# Side-chain preferences of a minibinder against a Paenibacillus alvei LytTR-type protein

## The covered surface

The binder covered a patch of strands and loops, mixing hydrophobic and charged side chains, on an HTH LytTR-type domain-containing protein from Paenibacillus alvei. All structures were modeled, so every effect on binding described here is a prediction and none a measurement.

Target sequence: MKITVSIDPSGEEGLIMISVKNVLYLEYEKSVNRVLVHTRYHHYFLPGPTKFWVTGLNNSGFFLRFVDRTNAVNLQNILRIDKTRKSITFKGSTKTCVISRRMLNQIVDEFMKIK

Starting 94-residue minibinder: MSRRGRRLTRAERAARAIWRAMIRALQRAEDNDETPEQAWRRVARVARRRGLLRVYTPAQRRRLRRRAIEIMRNGPPSPDAAEQWRYLARVAED

Here is the predicted structure of the unmutated complex.
């Protein structure tokens, strides 16, 4: 499945299609009021809210989970969860995503279900 | 686009076009498990066909490659696309 994203916050630089399987995590970026779509080598932009995309993609066969109130991880791309640091590392990337204390056990449980 | 605002230099126009080609090459590299170096080879081919590299000396082209691969490996440090392609364009200031 591919989704259309912008390569800049306003859309002035245009749109591109990316494969959802390459999405590592979604991050709400307040400074530009956009959802950042993080991949291994780059990030792209979607209009908010993050919940719209998490709901839509999960109903399309993906496994996105909120790690806090506004950010979500793609469980299928997790390499490892560090429970002490409350952080997620991803396959093929140096990027990390922080998990809130409240969500930590839930994310670990969900990740173990899909392994 | 407004012609009464700041005009881009030839190096800036080329860098913006190269940056756009880089975004397409990155998307392809992620789909095909290619390295950033393989992605850059595609960018360089497109840039050569479009004559975008003519504004840069050989030394500037080597710096451009290095900066582009740095961005592709480490991810962009800023959500601002103009900051990214201007970073590439600054190879012409050296």
């Amino acid at each position: 499945m591919k989704i259309t994203v912008s390569i800049d916050p306003s859309g002035e630089e245009g749109l591109i299609m990316i494969s959802v399987k390459n999405v590592l995590y979604l991050e709400y970026e307040k400074s530009v009021n956009r959802v950042l779509v993080h991949t291994r080598y780059h990030h792209y932009f979607l209009p908010g809210p993050t919940k719209f995309w998490v709901t839509g993609l999960n109903n399309s066969g993906f496994f996105l989970r909120f790690v806090d109130r506004t950010n979500a991880v793609n469980l299928q791309n997790i390499l490892r969860i560090d429970k002490t640091r409350k952080s997620i590392t991803f396959k093929g990337s140096t990027k990390t995503c922080v998990i809130s204390r409240r969500m930590l056990n839930q994310i670990v449980d969900e990740f173990m279900k899909i392994k | 686009m407004s012609r009464r605002g700041r005009r881009l230099t030839r190096a800036e126009r080329a860098a913006r076009a190269i940056w756009r080609a880089m975004i397409r090459a990155l998307q392809r590299a992620e789909d095909n498990d290619e390295t950033p170096e393989q992605a850059w080879r595609r960018v360089a081919r497109v840039a050569r066909r479009r004559g975008l590299l003519r504004v840069y000396t050989p030394a500037q082209r080597r710096r451009l490659r290095r900066r582009a691969i740095e961005i592709m490996r480490n991810g962009p440090p800023s959500p601002d696309a103009a900051e990214q392609w201007r970073y590439l364009a600054r190879v012409a200031e050296d």

The binder's first helix ran from the target's Ile7 and Glu13, across the strand bearing Ile16 and Ile18, to the turn from Thr39 to His42. A later binder loop lay against target His42, His43 and Phe45. Each mutant was built on, and compared with, the best design so far, called the working design.

## The Glu13 edge and the histidine pair

The mutant combining arginine 16 to glutamine with tryptophan 19 to leucine showed reduced predicted binding. Arg16 had formed a salt bridge with target Glu13, and Trp19 had packed against target Ile7 and Glu13. Neither replacement kept a steady contact, and new contacts with target Met17 and Tyr44 apparently did not compensate. The loss could not be assigned to either swap alone.

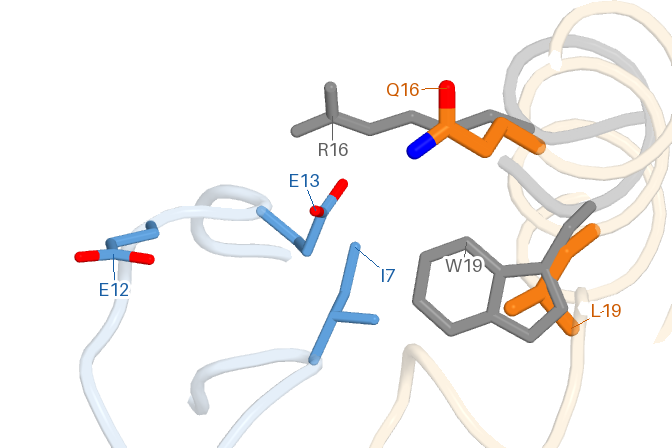
Arginine 16 to glutamine and tryptophan 19 to leucine near target Ile7, Glu12 and Glu13, with old side chains gray, new ones orange and target residues blue. Dashes in these pictures mark polar contacts in a single prediction; the description keeps to bonds found in a majority of the models.

Proline 76 to histidine registered as probably neutral for predicted affinity. The loop proline had rested on target His42 and His43, whereas histidine only grazed His43, suggesting that this packing was dispensable.

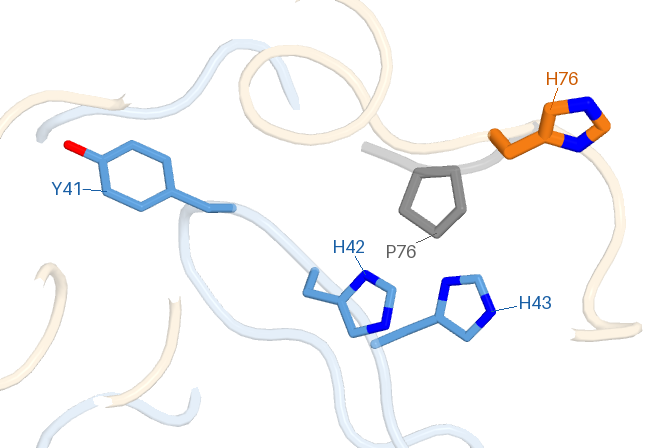
Proline 76 to histidine beside target Tyr41, His42 and His43.

The glutamine 84 to aspartate mutant, set against the working design, was indistinguishable in modeled binding. Both side chains, on the fourth helix, merely brushed target His42. Elsewhere, binder Gln27 gained a hydrogen bond to the backbone of target Met17, while binder Pro79 left target Phe45.

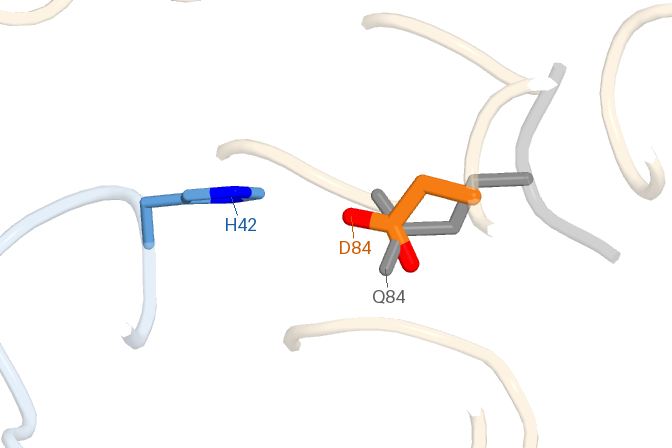
Glutamine 84 to aspartate near target His42.

Carrying tryptophan 19 to lysine, the binder was predicted to match the working design. Lysine gave up target Ile7 but packed on Glu13 and formed a salt bridge with it. The binder shifted, and its Arg16 and Arg20 lost their bridges to that glutamate, so one positive partner may have stood in for the others.

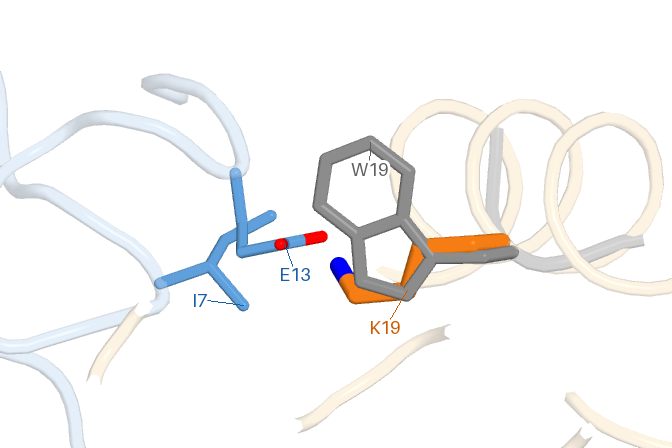
Tryptophan 19 to lysine near target Ile7 and Glu13, with the old binder superimposed on the new pose.

## The turn from Thr39 to His42

With leucine 26 to tryptophan in place, the binder was predicted to fall far short of the working design. Leucine had packed from the first helix against target Tyr41 and His42, and the mutant could not be placed reliably on the target. The indole ring was probably too bulky for that space.

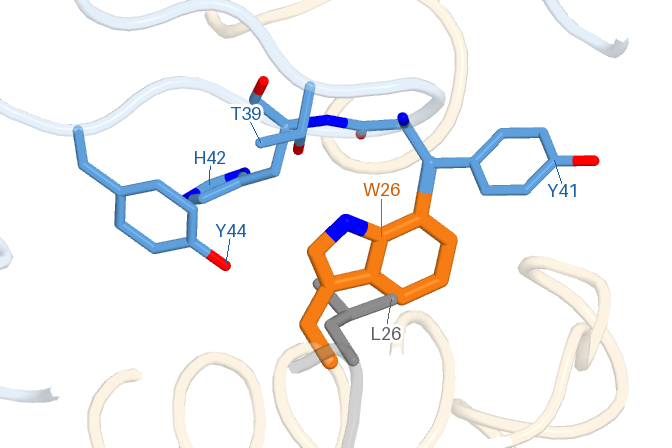
Leucine 26 to tryptophan among target Thr39, Tyr41, His42 and Tyr44.

The mutant pairing arginine 16 to asparagine with glutamate 30 to arginine showed sharply reduced predicted binding, and no dependable binding mode emerged. Besides removing Arg16's bridge to target Glu13, it replaced a glutamate that had packed along target Thr39, Arg40 and Tyr41, hydrogen bonding to Thr39 and the Tyr41 backbone. Arginine is poorly suited to accepting such bonds, although the swaps were not separated.

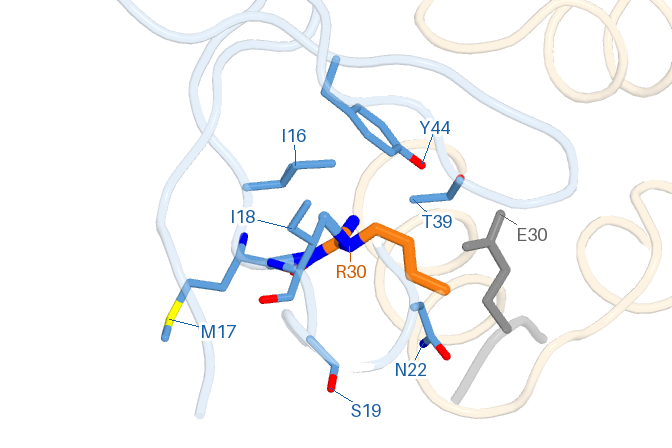
Glutamate 30 to arginine near target Ile16, Ile18, Asn22, Thr39 and Tyr44.

Glutamate 30 to asparagine, made alone, pointed to a large loss of predicted affinity, again without a trustworthy placement. Asparagine can accept hydrogen bonds but is shorter and uncharged, so the target's turn seemed to need glutamate's reach, its charge, or both.

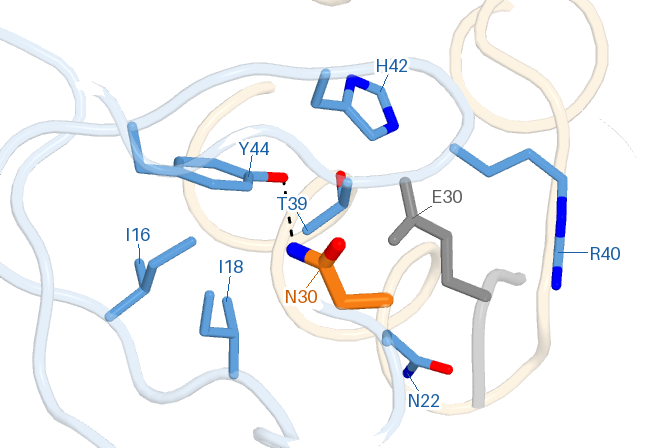
Glutamate 30 to asparagine near target Asn22, Thr39, Arg40 and His42.

The methionine 72 to leucine mutant proved comparable to the working design in computed binding. Methionine, on the third helix, had only skimmed target Tyr41. In a shifted pose, the leucine's backbone hydrogen bonded to target His42 and binder Trp19 to target Glu13, while binder Arg16 and Arg20 lost their salt bridges. These exchanges apparently balanced, and the starting sequence remained the working design.

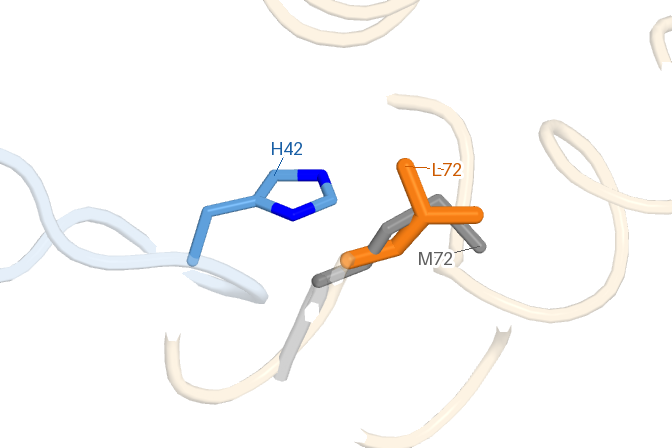
Methionine 72 to leucine near target His42, with the old binder superimposed on the new pose.

## The flanks at Glu13 and Phe45

Carrying arginine 20 to isoleucine, the binder formed a modeled interaction about as strong as before. The salt bridge to target Glu13 disappeared and isoleucine found no lasting contact. Binder Arg16 still paired with that glutamate, perhaps making Arg20 redundant.

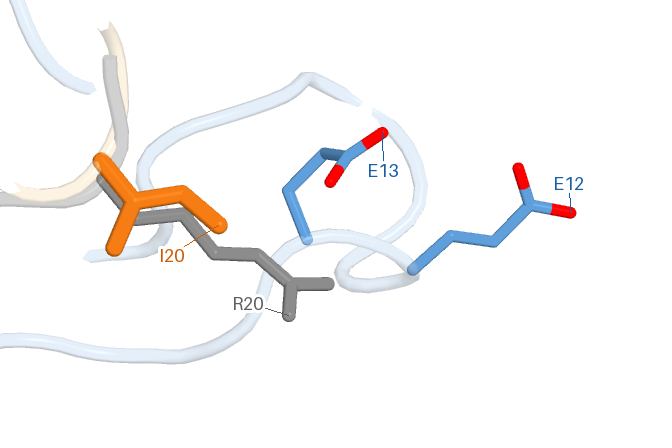
Arginine 20 to isoleucine near target Glu12 and Glu13.

With proline 79 to isoleucine in place, the binder was predicted to outbind the working design. From its loop, proline had packed only against target Phe45, whereas isoleucine also reached Val32 and Leu36. The branched side chain probably buried more of this hydrophobic patch. This mutant became the working design.

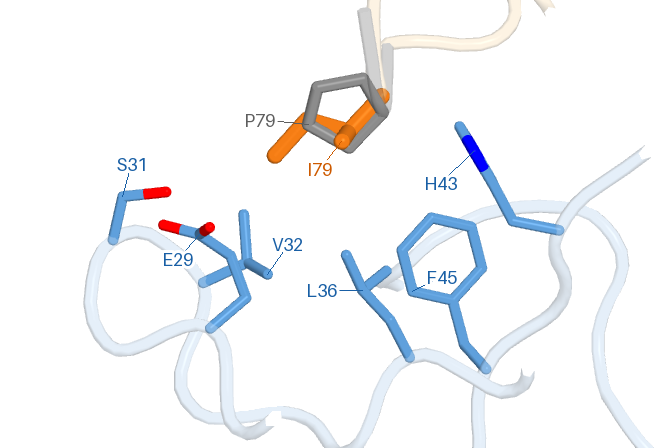
Proline 79 to isoleucine among target Val32, Leu36 and Phe45.

## Around Arg40, Tyr41 and Glu13

The mutant joining glutamate 30 to phenylalanine with aspartate 33 to asparagine showed greatly reduced predicted binding and lacked a credible docked structure. Glu30 had hydrogen bonded to target Thr39 and the backbone of Arg40 and Tyr41, which a phenyl ring cannot do, and Asp33 had formed a salt bridge with Arg40. The result fitted the earlier sensitivity of position 30 but left the worth of Asp33 unresolved.

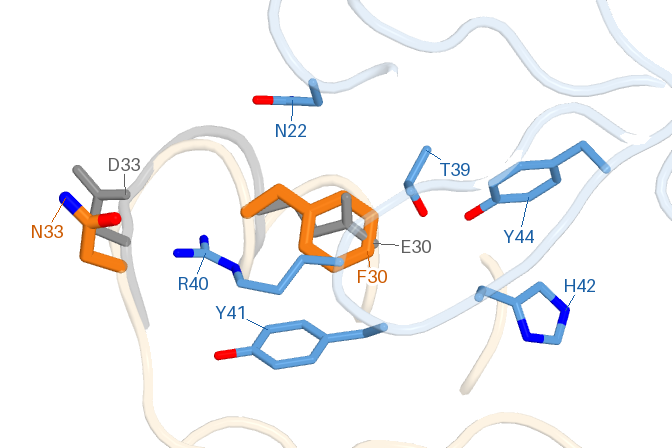
Glutamate 30 to phenylalanine and aspartate 33 to asparagine near target Thr39, Arg40 and Tyr41, with the mutant superimposed on the earlier pose.

Arginine 20 to asparagine, together with threonine 35 to valine, signaled little change in predicted affinity. Asparagine replaced the salt bridge to target Glu13 with a hydrogen bond, and binder loop position 35 stayed at the fringe of target Tyr41. Position 20 again seemed not to need a charge.

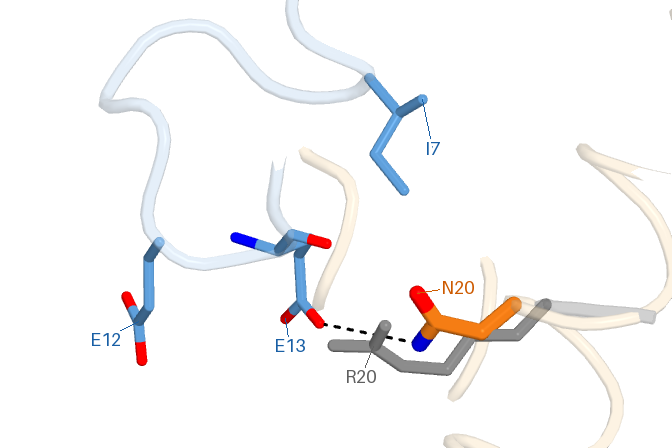
Arginine 20 to asparagine near target Ile7, Glu12 and Glu13.

The mutant with arginine 20 to lysine and alanine 29 to leucine was inferior to the working design in modeled binding. Lysine kept the bridge to target Glu13, and leucine packed on target Tyr41, which alanine had scarcely reached. However, the binder moved. Its Glu30 gained contacts with target Ile18 and Asn22, but Arg16, Trp19 and Ile23 parted from target Glu13, Ile7 and His42, respectively. Given the tolerance of position 20, the added bulk at 29 was the likelier cause, though it was not tested alone.

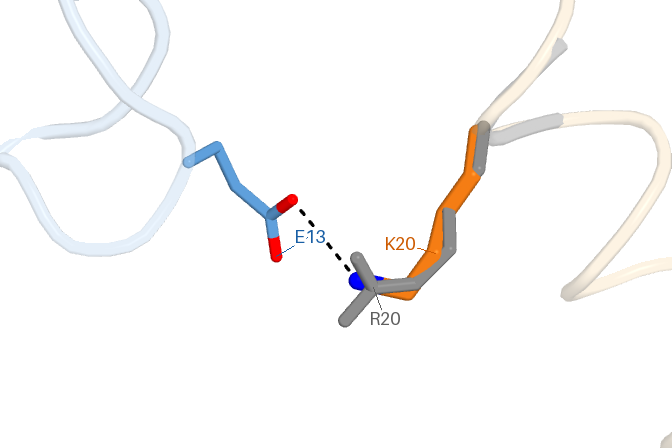
Arginine 20 to lysine near target Glu13, with the old binder superimposed on the new pose.

## The first helix across the target's strands

Carrying isoleucine 23 to glutamate and methionine 72 to isoleucine, the binder formed a far weaker predicted interaction, with no well-defined position on the target. Ile23 had packed against target Ile7 and His42, while Met72 lay at the margin of Tyr41. Burying a charge beside Ile7 was a plausible cost, but a branched residue in the third helix might also have contributed.

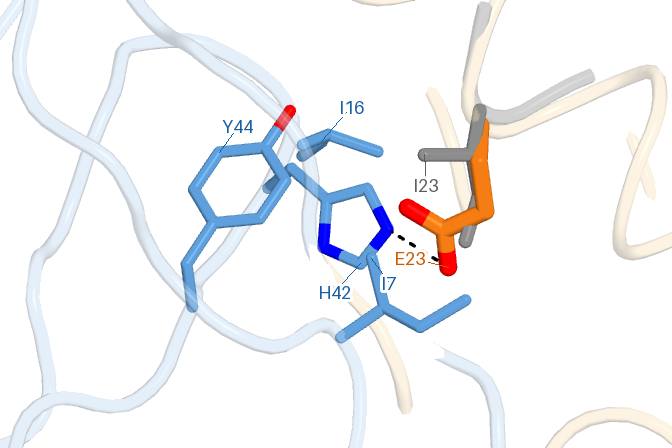
Isoleucine 23 to glutamate among target Ile7, Ile16, His42 and Tyr44.

With isoleucine 23 to alanine and glutamine 27 to alanine in place, the binder was predicted to surpass the working design. Ala23 gave up target His42 but kept Ile7, and its backbone hydrogen bonded to target Tyr44. Ala27 only lightly touched target Ile16 and Ile18, where glutamine had packed. Binder Arg16 also gained a bridge to target Glu12, and Arg20 packed on Ile7. The smaller side chains may have let the helix sit closer, and both were carried forward, their separate effects unknown.

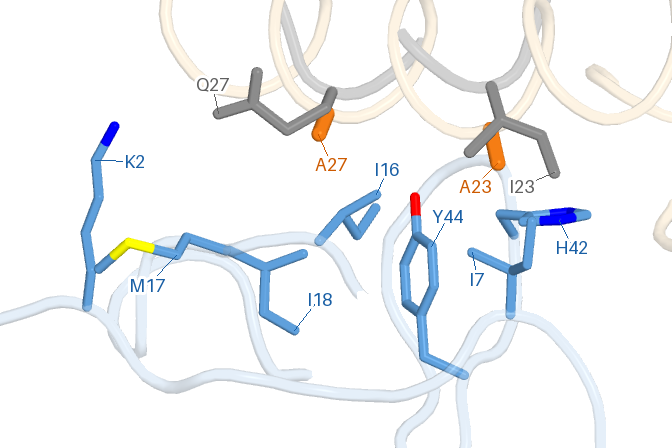
Isoleucine 23 to alanine and glutamine 27 to alanine facing target Ile7, Ile16, Ile18 and Tyr44.

The mutant combining glutamate 30 to lysine with methionine 72 to phenylalanine showed much poorer predicted binding and could not be docked with confidence. Lysine put a positive charge beside target Arg40 and could not accept glutamate's hydrogen bonds from the turn. This agreed with the other swaps at position 30, although a ring replacing the methionine near target Tyr41 could have added to the loss.

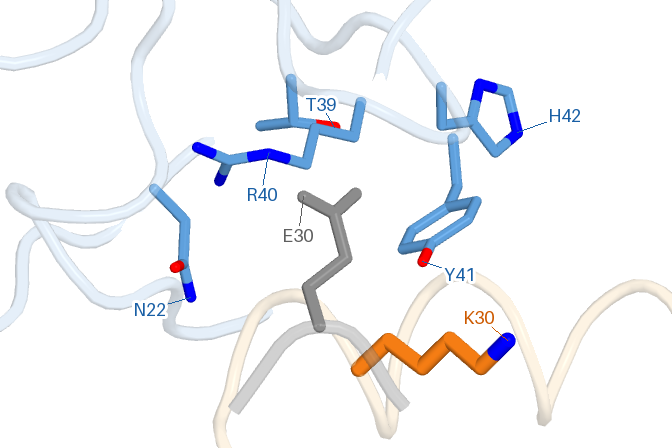
Glutamate 30 to lysine near target Asn22, Thr39, Arg40, Tyr41 and His42.

Tryptophan 19 to leucine, combined with methionine 72 to leucine, indicated a large drop in predicted affinity. Leu19 lost tryptophan's contacts with target Ile7 and Glu13, while position 72 remained peripheral to Tyr41. The recently gained contacts with target Glu12, Ile7 and Tyr44 also vanished. Leu72 had been tolerated in the starting sequence, so suspicion fell on Leu19, which, unlike tryptophan or lysine, did not engage Glu13.

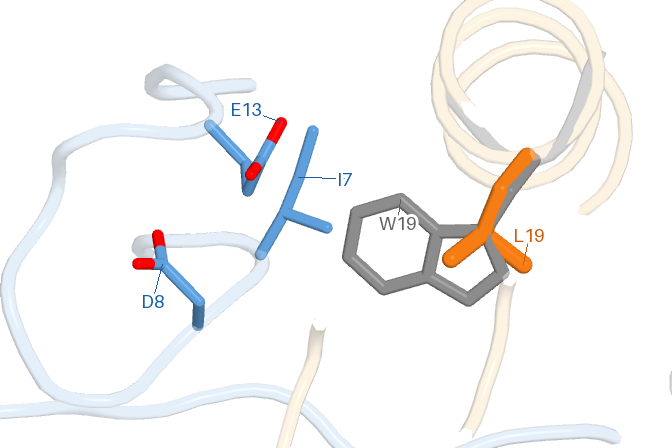
Tryptophan 19 to leucine near target Ile7, Asp8 and Glu13.

The leucine 26 to isoleucine mutant, set against the working design, was superior in predicted binding and was retained. Both isomers packed on target Tyr41 and His42, so the direct contacts did not explain the gain. A subtle reseating may have helped: binder Met72 now packed on Tyr41, and the backbones of binder Glu30 and Arg73 hydrogen bonded to target Arg40 and Thr94, respectively. The bridge to target Glu12 was lost, as was Glu30's packing on Asn22 and Thr39.

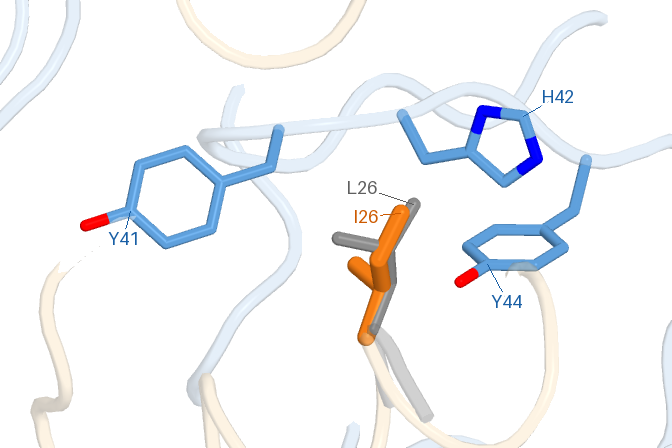
Leucine 26 to isoleucine beside target Tyr41, His42 and Tyr44.

## The interface as a whole

The best design carried proline 79 to isoleucine, isoleucine 23 to alanine, glutamine 27 to alanine and leucine 26 to isoleucine. Its interface was modeled with confidence, and its predicted binding far exceeded that of the starting design.

Final sequence: MSRRGRRLTRAERAARAIWRAMARAIARAEDNDETPEQAWRRVARVARRRGLLRVYTPAQRRRLRRRAIEIMRNGPPSIDAAEQWRYLARVAED

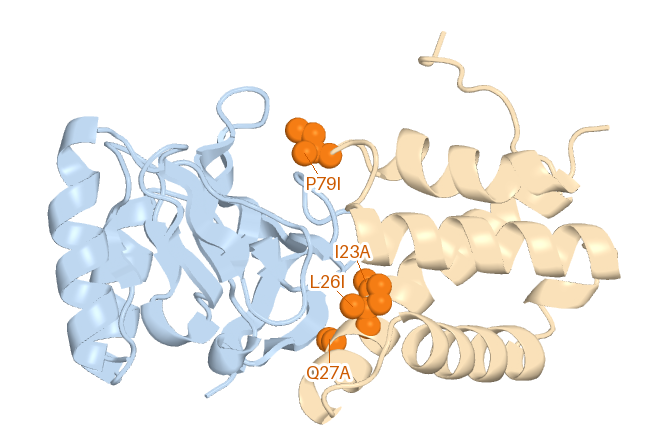
The final complex, with the target pale blue, the binder pale orange and side chains that differ from the start as orange spheres.

The predictions favored a binder anchored to the target's Thr39 to Tyr41 turn by glutamate at position 30, with isoleucine at 26 against Tyr41 and His42. They preferred alanines at 23 and 27 as a pair, isoleucine at 79 on the target's Val32, Leu36 and Phe45 patch, and a residue at 19 able to engage target Glu13, such as tryptophan or, in the starting sequence, lysine. Binder Asp31 and Asp33 kept salt bridges to target Lys2 and Arg40, though neither was tested alone, while positions 20, 76 and 84 tolerated the individual swaps tried.

The models argued most clearly against replacing Glu30 or placing tryptophan at 26. On the less direct evidence of combined swaps, they also disfavored leucine at 19, a negative charge at 23 and added bulk at 29.